Side-chain requirements of a minibinder for an Emiliania huxleyi BTB domain-containing protein

The site on this BTB domain-containing protein from Emiliania huxleyi sets methionine and aromatic side chains among acidic residues and exposed loop backbone. A binder must cover the nonpolar surface without depriving the neighbouring polar groups of partners.

Target sequence: MEQQAGSLGERVKLDIGGHRFTTSRTTLCARESMLATMFSGRHQIATDEDGYTFIDRDGRNFHHILNFLRTGEIMLPETEAARRELLAEADFYQFTALLEI

Starting sequence of the 88-residue binder: SREEEFKKLMKKLYKKEKKELNKALGLTKKEKKEFKKAFKKYERDMQQQRKLFEDEEGFQAFLKEVEKTAKVNARKFARMVKRQRAAQ

All structures and mutation effects described here come from computational prediction, not measurement. Each candidate mutates the template, the best binder so far, and its mutations are carried forward only where stated.

1. K41V replaces a helix 2 lysine salt-bridged to target Asp91, and A61G a helix 3 alanine that grazes target Thr37. Together they are predicted to be very harmful, and the binder cannot be placed reliably. The missing charge or a helix loosened by glycine could be responsible.

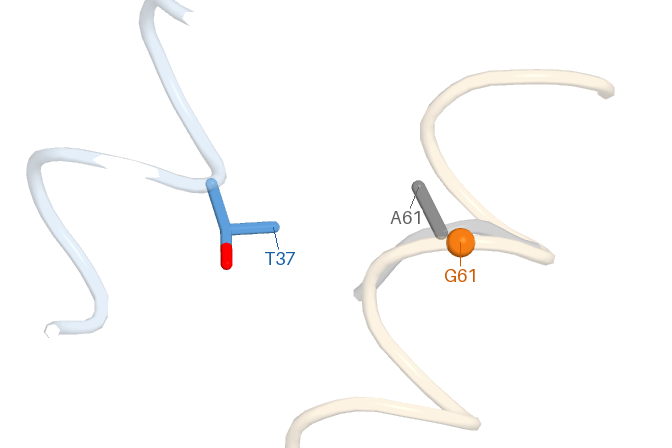
A61G beside target Thr37, laid onto the template's pose, with the old side chain gray, the new one orange and target residues blue. The close-ups each come from a single predicted structure, whose polar contacts are dashed; the text follows the consensus of the predictions, so the two can differ.

2. F62D and N73D alter helix 3, where Phe62 rests on target Met34 and Asn73 hydrogen-bonds to target Gln94. The pair is expected to hurt greatly. No dependable complex emerges, perhaps because carboxylates suit neither a methionine surface nor its acidic surroundings.

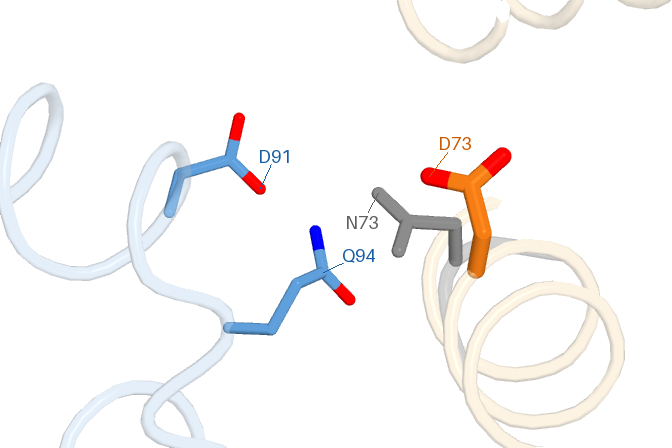
N73D with target Asp91 and Gln94.

3. Q49N shortens a helix 2 amide that touches target Met34, Met38 and Phe92 and hydrogen-bonds to the Phe92 backbone. It is predicted to be very helpful and enters the template. Asn49 keeps all but the Met38 contact, while binder Glu54 draws away from target Ala46. The shorter side chain may form the same bond with less loss of flexibility.

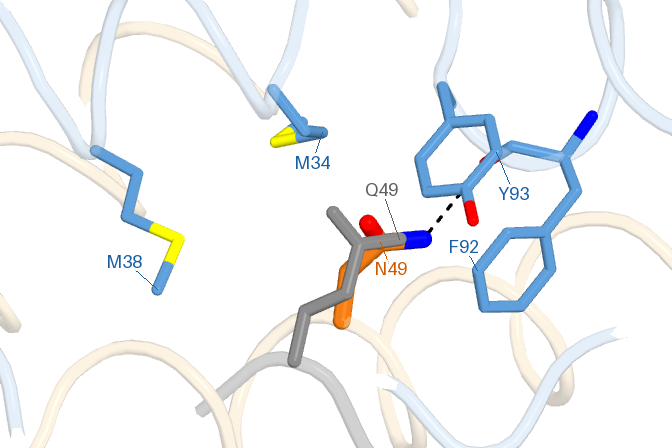
Q49N with target Met34, Met38, Phe92 and Tyr93.

4. E54L replaces a loop glutamate that now lacks a consistent partner. It is expected to hurt substantially. Leu54 lies against target Gln44, Ile45 and Ala46 and bonds backbone to backbone with Gln44, but binder Asp55 loses its own bond there. The added packing may distort the loop.

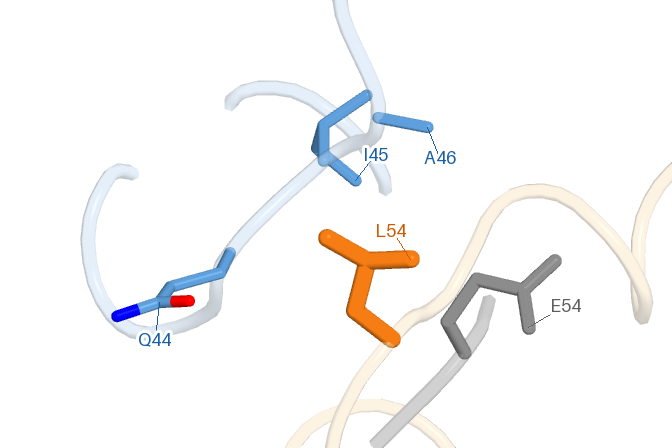
E54L with target Gln44, Ile45 and Ala46.

5. L52H changes a helix 2 leucine lying on target Met38, and E57D a helix 3 glutamate against target Arg42. The combination is predicted to be helpful, and both are kept. His52 spans target Met38 and Ile55, while Asp57 only brushes target Arg42 and His43. The ring's added contact is a plausible cause, although neither mutation is tested alone.

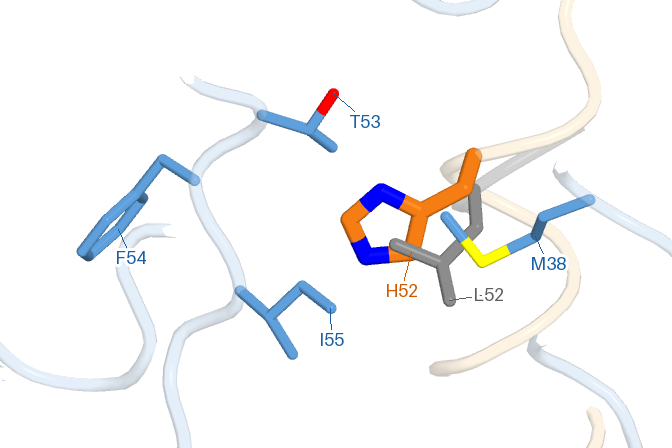
L52H with target Met38, Thr53, Phe54 and Ile55.

6. F53V exchanges the loop phenylalanine covering target Thr37 and Met38 for a small branched residue. It is predicted to be strongly harmful. Val53 scarcely reaches Met38, and new contacts from binder Glu54 and Thr69 apparently cannot replace the ring's coverage.

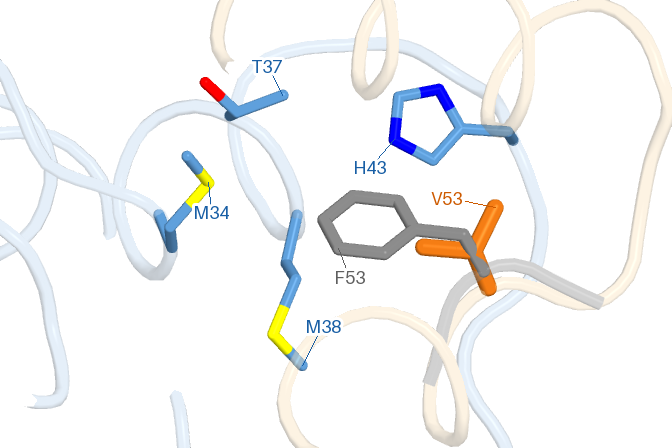
F53V with target Met34, Thr37, Met38 and His43.

7. D57E restores glutamate where aspartate skims target Arg42 and His43, while N73H replaces the amide bonded to target Gln94. This candidate is expected to hurt. Glu57 meets target His43, but His73 finds no lasting partner. The lost hydrogen bond may matter, though the reversion could also contribute.

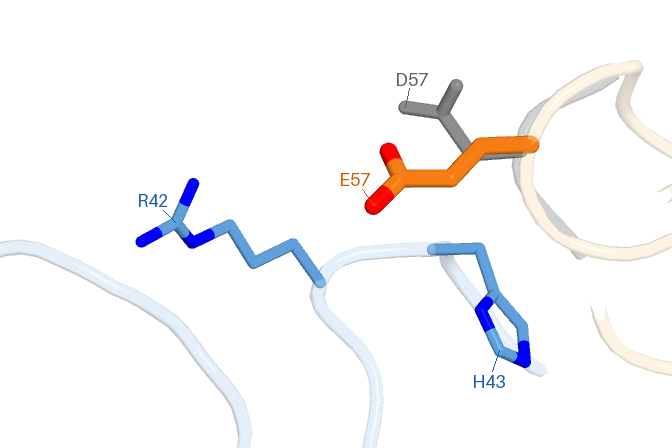
D57E with target Arg42 and His43.

8. M46Y replaces a helix 2 methionine touching target Met34 and Gln94. It is predicted to be very harmful. Tyr46 retains only Met34, and binder Tyr42 also leaves Gln94, although binder Glu65 gains a hydrogen bond to target Thr37. A rigid ring probably fits this space less well than a flexible chain.

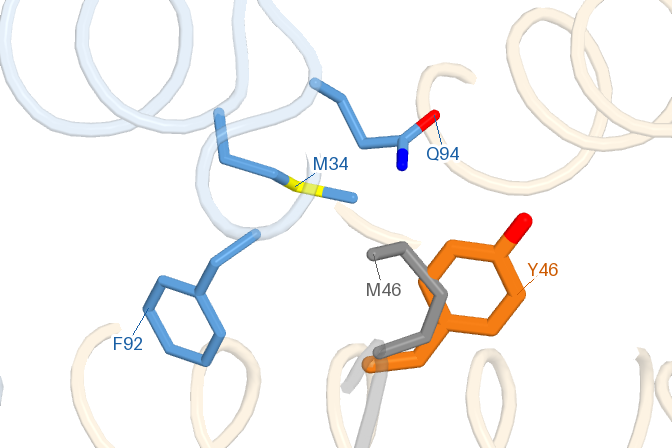
M46Y with target Met34, Phe92 and Gln94.

9. D45A removes a helix 2 carboxylate that sits against target Phe92, near the like-charged Asp91. The mutation is expected to hurt. Ala45 still touches Phe92 and binder Phe53 gains target His43, but binder Lys41 loses its salt bridge to Asp91. The aspartate may help position that lysine.

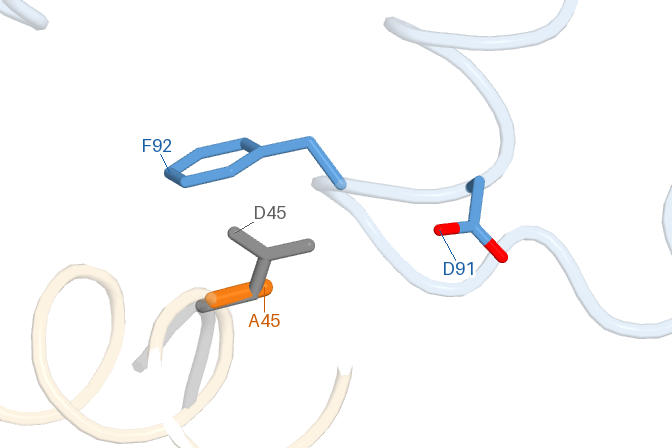
D45A with target Asp91 and Phe92.

10. F53N substitutes an amide for the ring over target Thr37 and Met38. It is predicted to be severely harmful, and the binding arrangement becomes uncertain. Asparagine is probably too small and polar to cover this patch.

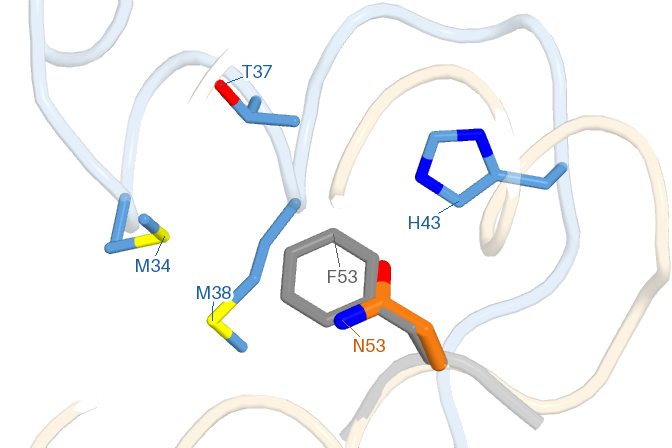
F53N, laid onto the template's pose, with target Met34, Thr37, Met38 and His43.

11. E54K reverses the charge of a loop residue in marginal contact with target Ala46. It is predicted to be harmless, with no gain, so the template stands. Lys54 has no stable partner, while binder Glu65 picks up target Thr37. The loop side chain probably faces solvent, where either charge is acceptable.

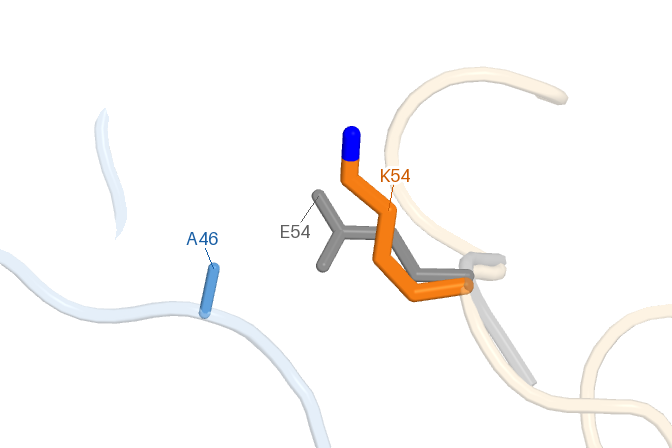
E54K with target Ala46.

12. F53W enlarges the aromatic group resting on target Thr37 and Met38. This is expected to hurt greatly. The model finds no trustworthy placement, suggesting that the indole exceeds the available room.

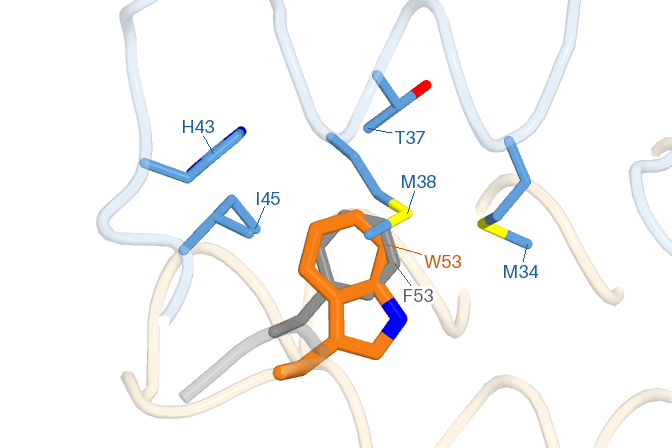
F53W with target Met34, Thr37, Met38, His43 and Ile45.

13. M46L changes the methionine against target Met34 and Gln94, and E54R the glutamate grazing target Ala46. Jointly they are predicted to be very harmful. Leu46 holds only Met34, and Arg54 engages nothing consistently. Since tyrosine at 46 also loses Gln94 and lysine at 54 is tolerated, M46L is the likelier cause.

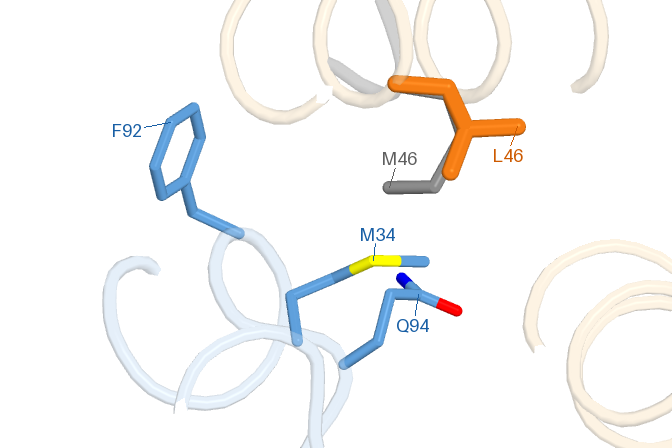
M46L with target Met34, Phe92 and Gln94.

14. F53Y adds a hydroxyl to the ring on target Thr37 and Met38. It is expected to hurt substantially. Yet Tyr53 keeps both contacts, adds target His43 and Ile45, and hydrogen-bonds to the Met38 backbone, while binder Gln48 and Glu54 also gain hydrogen bonds. The contacts do not explain this result.

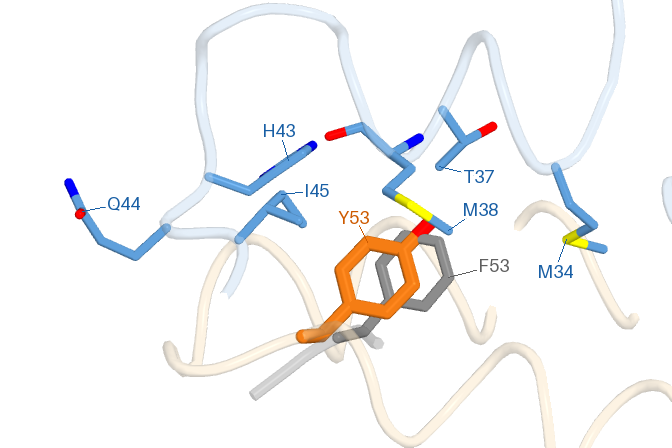
F53Y with target Thr37, Met38, His43 and Ile45.

15. E65F replaces a helix 3 glutamate lying against target Met34 and the similarly charged Glu32. It is predicted to be helpful and joins the template. Phe65 spreads across target Glu32, Ser33, Met34, Thr37, Gln94 and Thr96. Binder Phe53 gains Met34, while binder Val72 leaves Thr96. Broader packing and relief of repulsion probably both contribute.

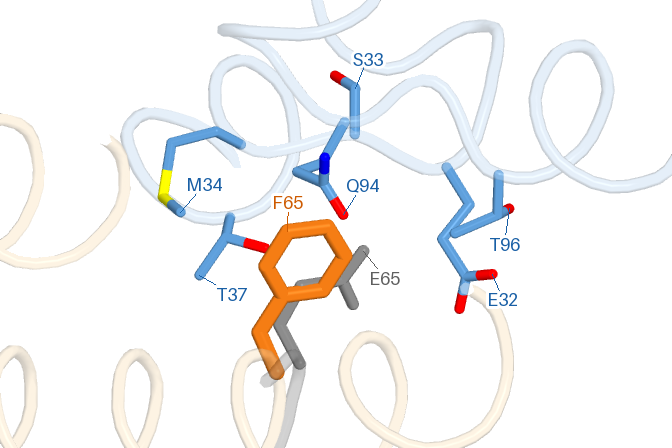
E65F with target Glu32, Ser33, Met34, Thr37, Gln94 and Thr96.

16. H52I puts a branched aliphatic residue where histidine touches target Met38 and Ile55. It is expected to hurt greatly. Ile52 keeps Met38 but trades Ile55 for target Ile45. Binder Phe65 loses target Thr37, and binder Arg75 its salt bridge to target Glu100, suggesting that the new shape shifts the wider interface.

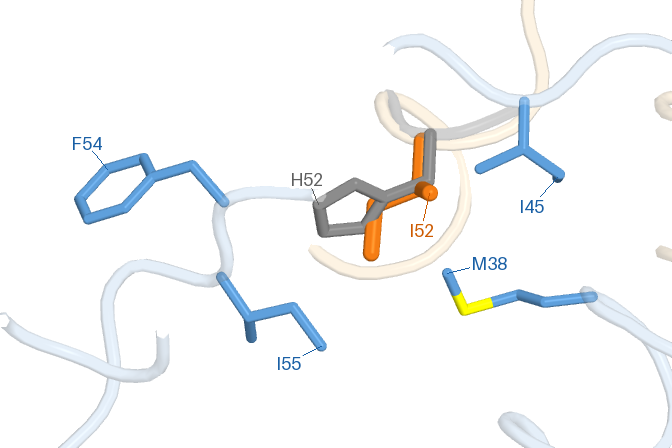
H52I with target Met38, Ile45, Phe54 and Ile55.

17. N49F replaces the amide that touches target Met34 and Phe92 and bonds to the latter's backbone; K76R replaces a helix 3 lysine paired with target Asp91 and touching Leu99. The pair is predicted to be harmless but is not adopted. Arg76 preserves both interactions. Phe49 contacts target Met34, Met38, Phe92 and Tyr93, perhaps offsetting the lost bond, while binder His52 exchanges target Ile55 for hydrogen bonds to the target backbone.

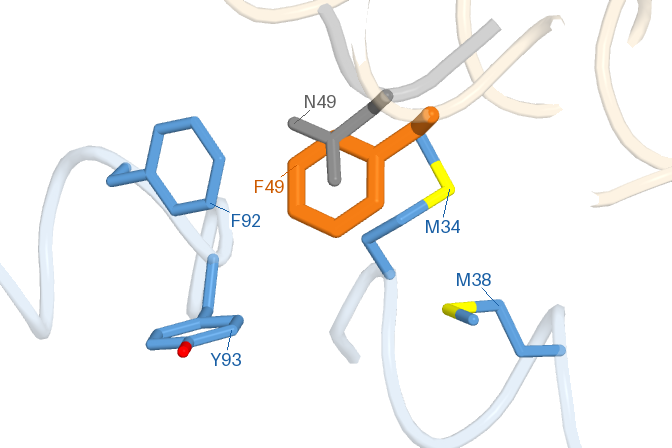
N49F with target Met34, Met38, Phe92 and Tyr93.

18. F53Y is applied to the Phe65 template, in which Phe53 covers target Met34, Thr37 and Met38. It is again predicted to be very harmful, this time without a reliably placed binder. Burying a hydroxyl here may be costly.

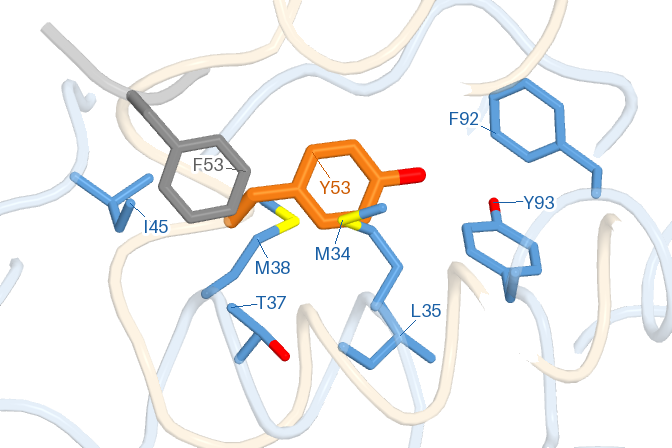
F53Y, laid onto the template's pose, with target residues including Met34, Thr37, Met38 and Ile45.

The best design is candidate 15, which carries Q49N, L52H, E57D and E65F. Together these mutations are expected to help greatly relative to the start, and the interface is modelled with confidence.

Final sequence: SREEEFKKLMKKLYKKEKKELNKALGLTKKEKKEFKKAFKKYERDMQQNRKHFEDEDGFQAFLKFVEKTAKVNARKFARMVKRQRAAQ

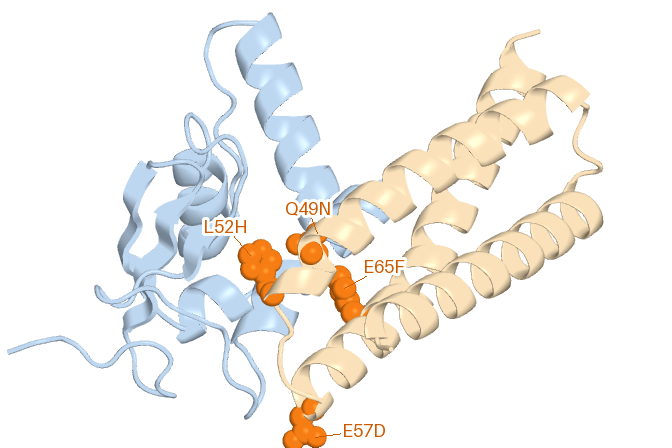
The final complex, with the target pale blue, the binder pale orange and side chains that differ from the start as orange spheres.

The predictions favor a binder that covers target Met34, Thr37 and Met38 with closely fitted side chains: phenylalanine at 53, flexible methionine at 46, histidine rather than isoleucine at 52, and phenylalanine rather than glutamate at 65. At binder position 49, beside target Phe92, asparagine is preferred to glutamine, and phenylalanine is tolerated alongside K76R.

Around this core, they favor keeping positive residues at binder positions 41 and 76 for target Asp91, aspartate at 45, and an amide at 73 for target Gln94, although only position 45 is tested alone. Binder position 54 accepts glutamate or lysine. The changes to avoid are leucine at 54, tyrosine and probably leucine at 46, and smaller, larger or more polar residues at 53, even when they add contacts.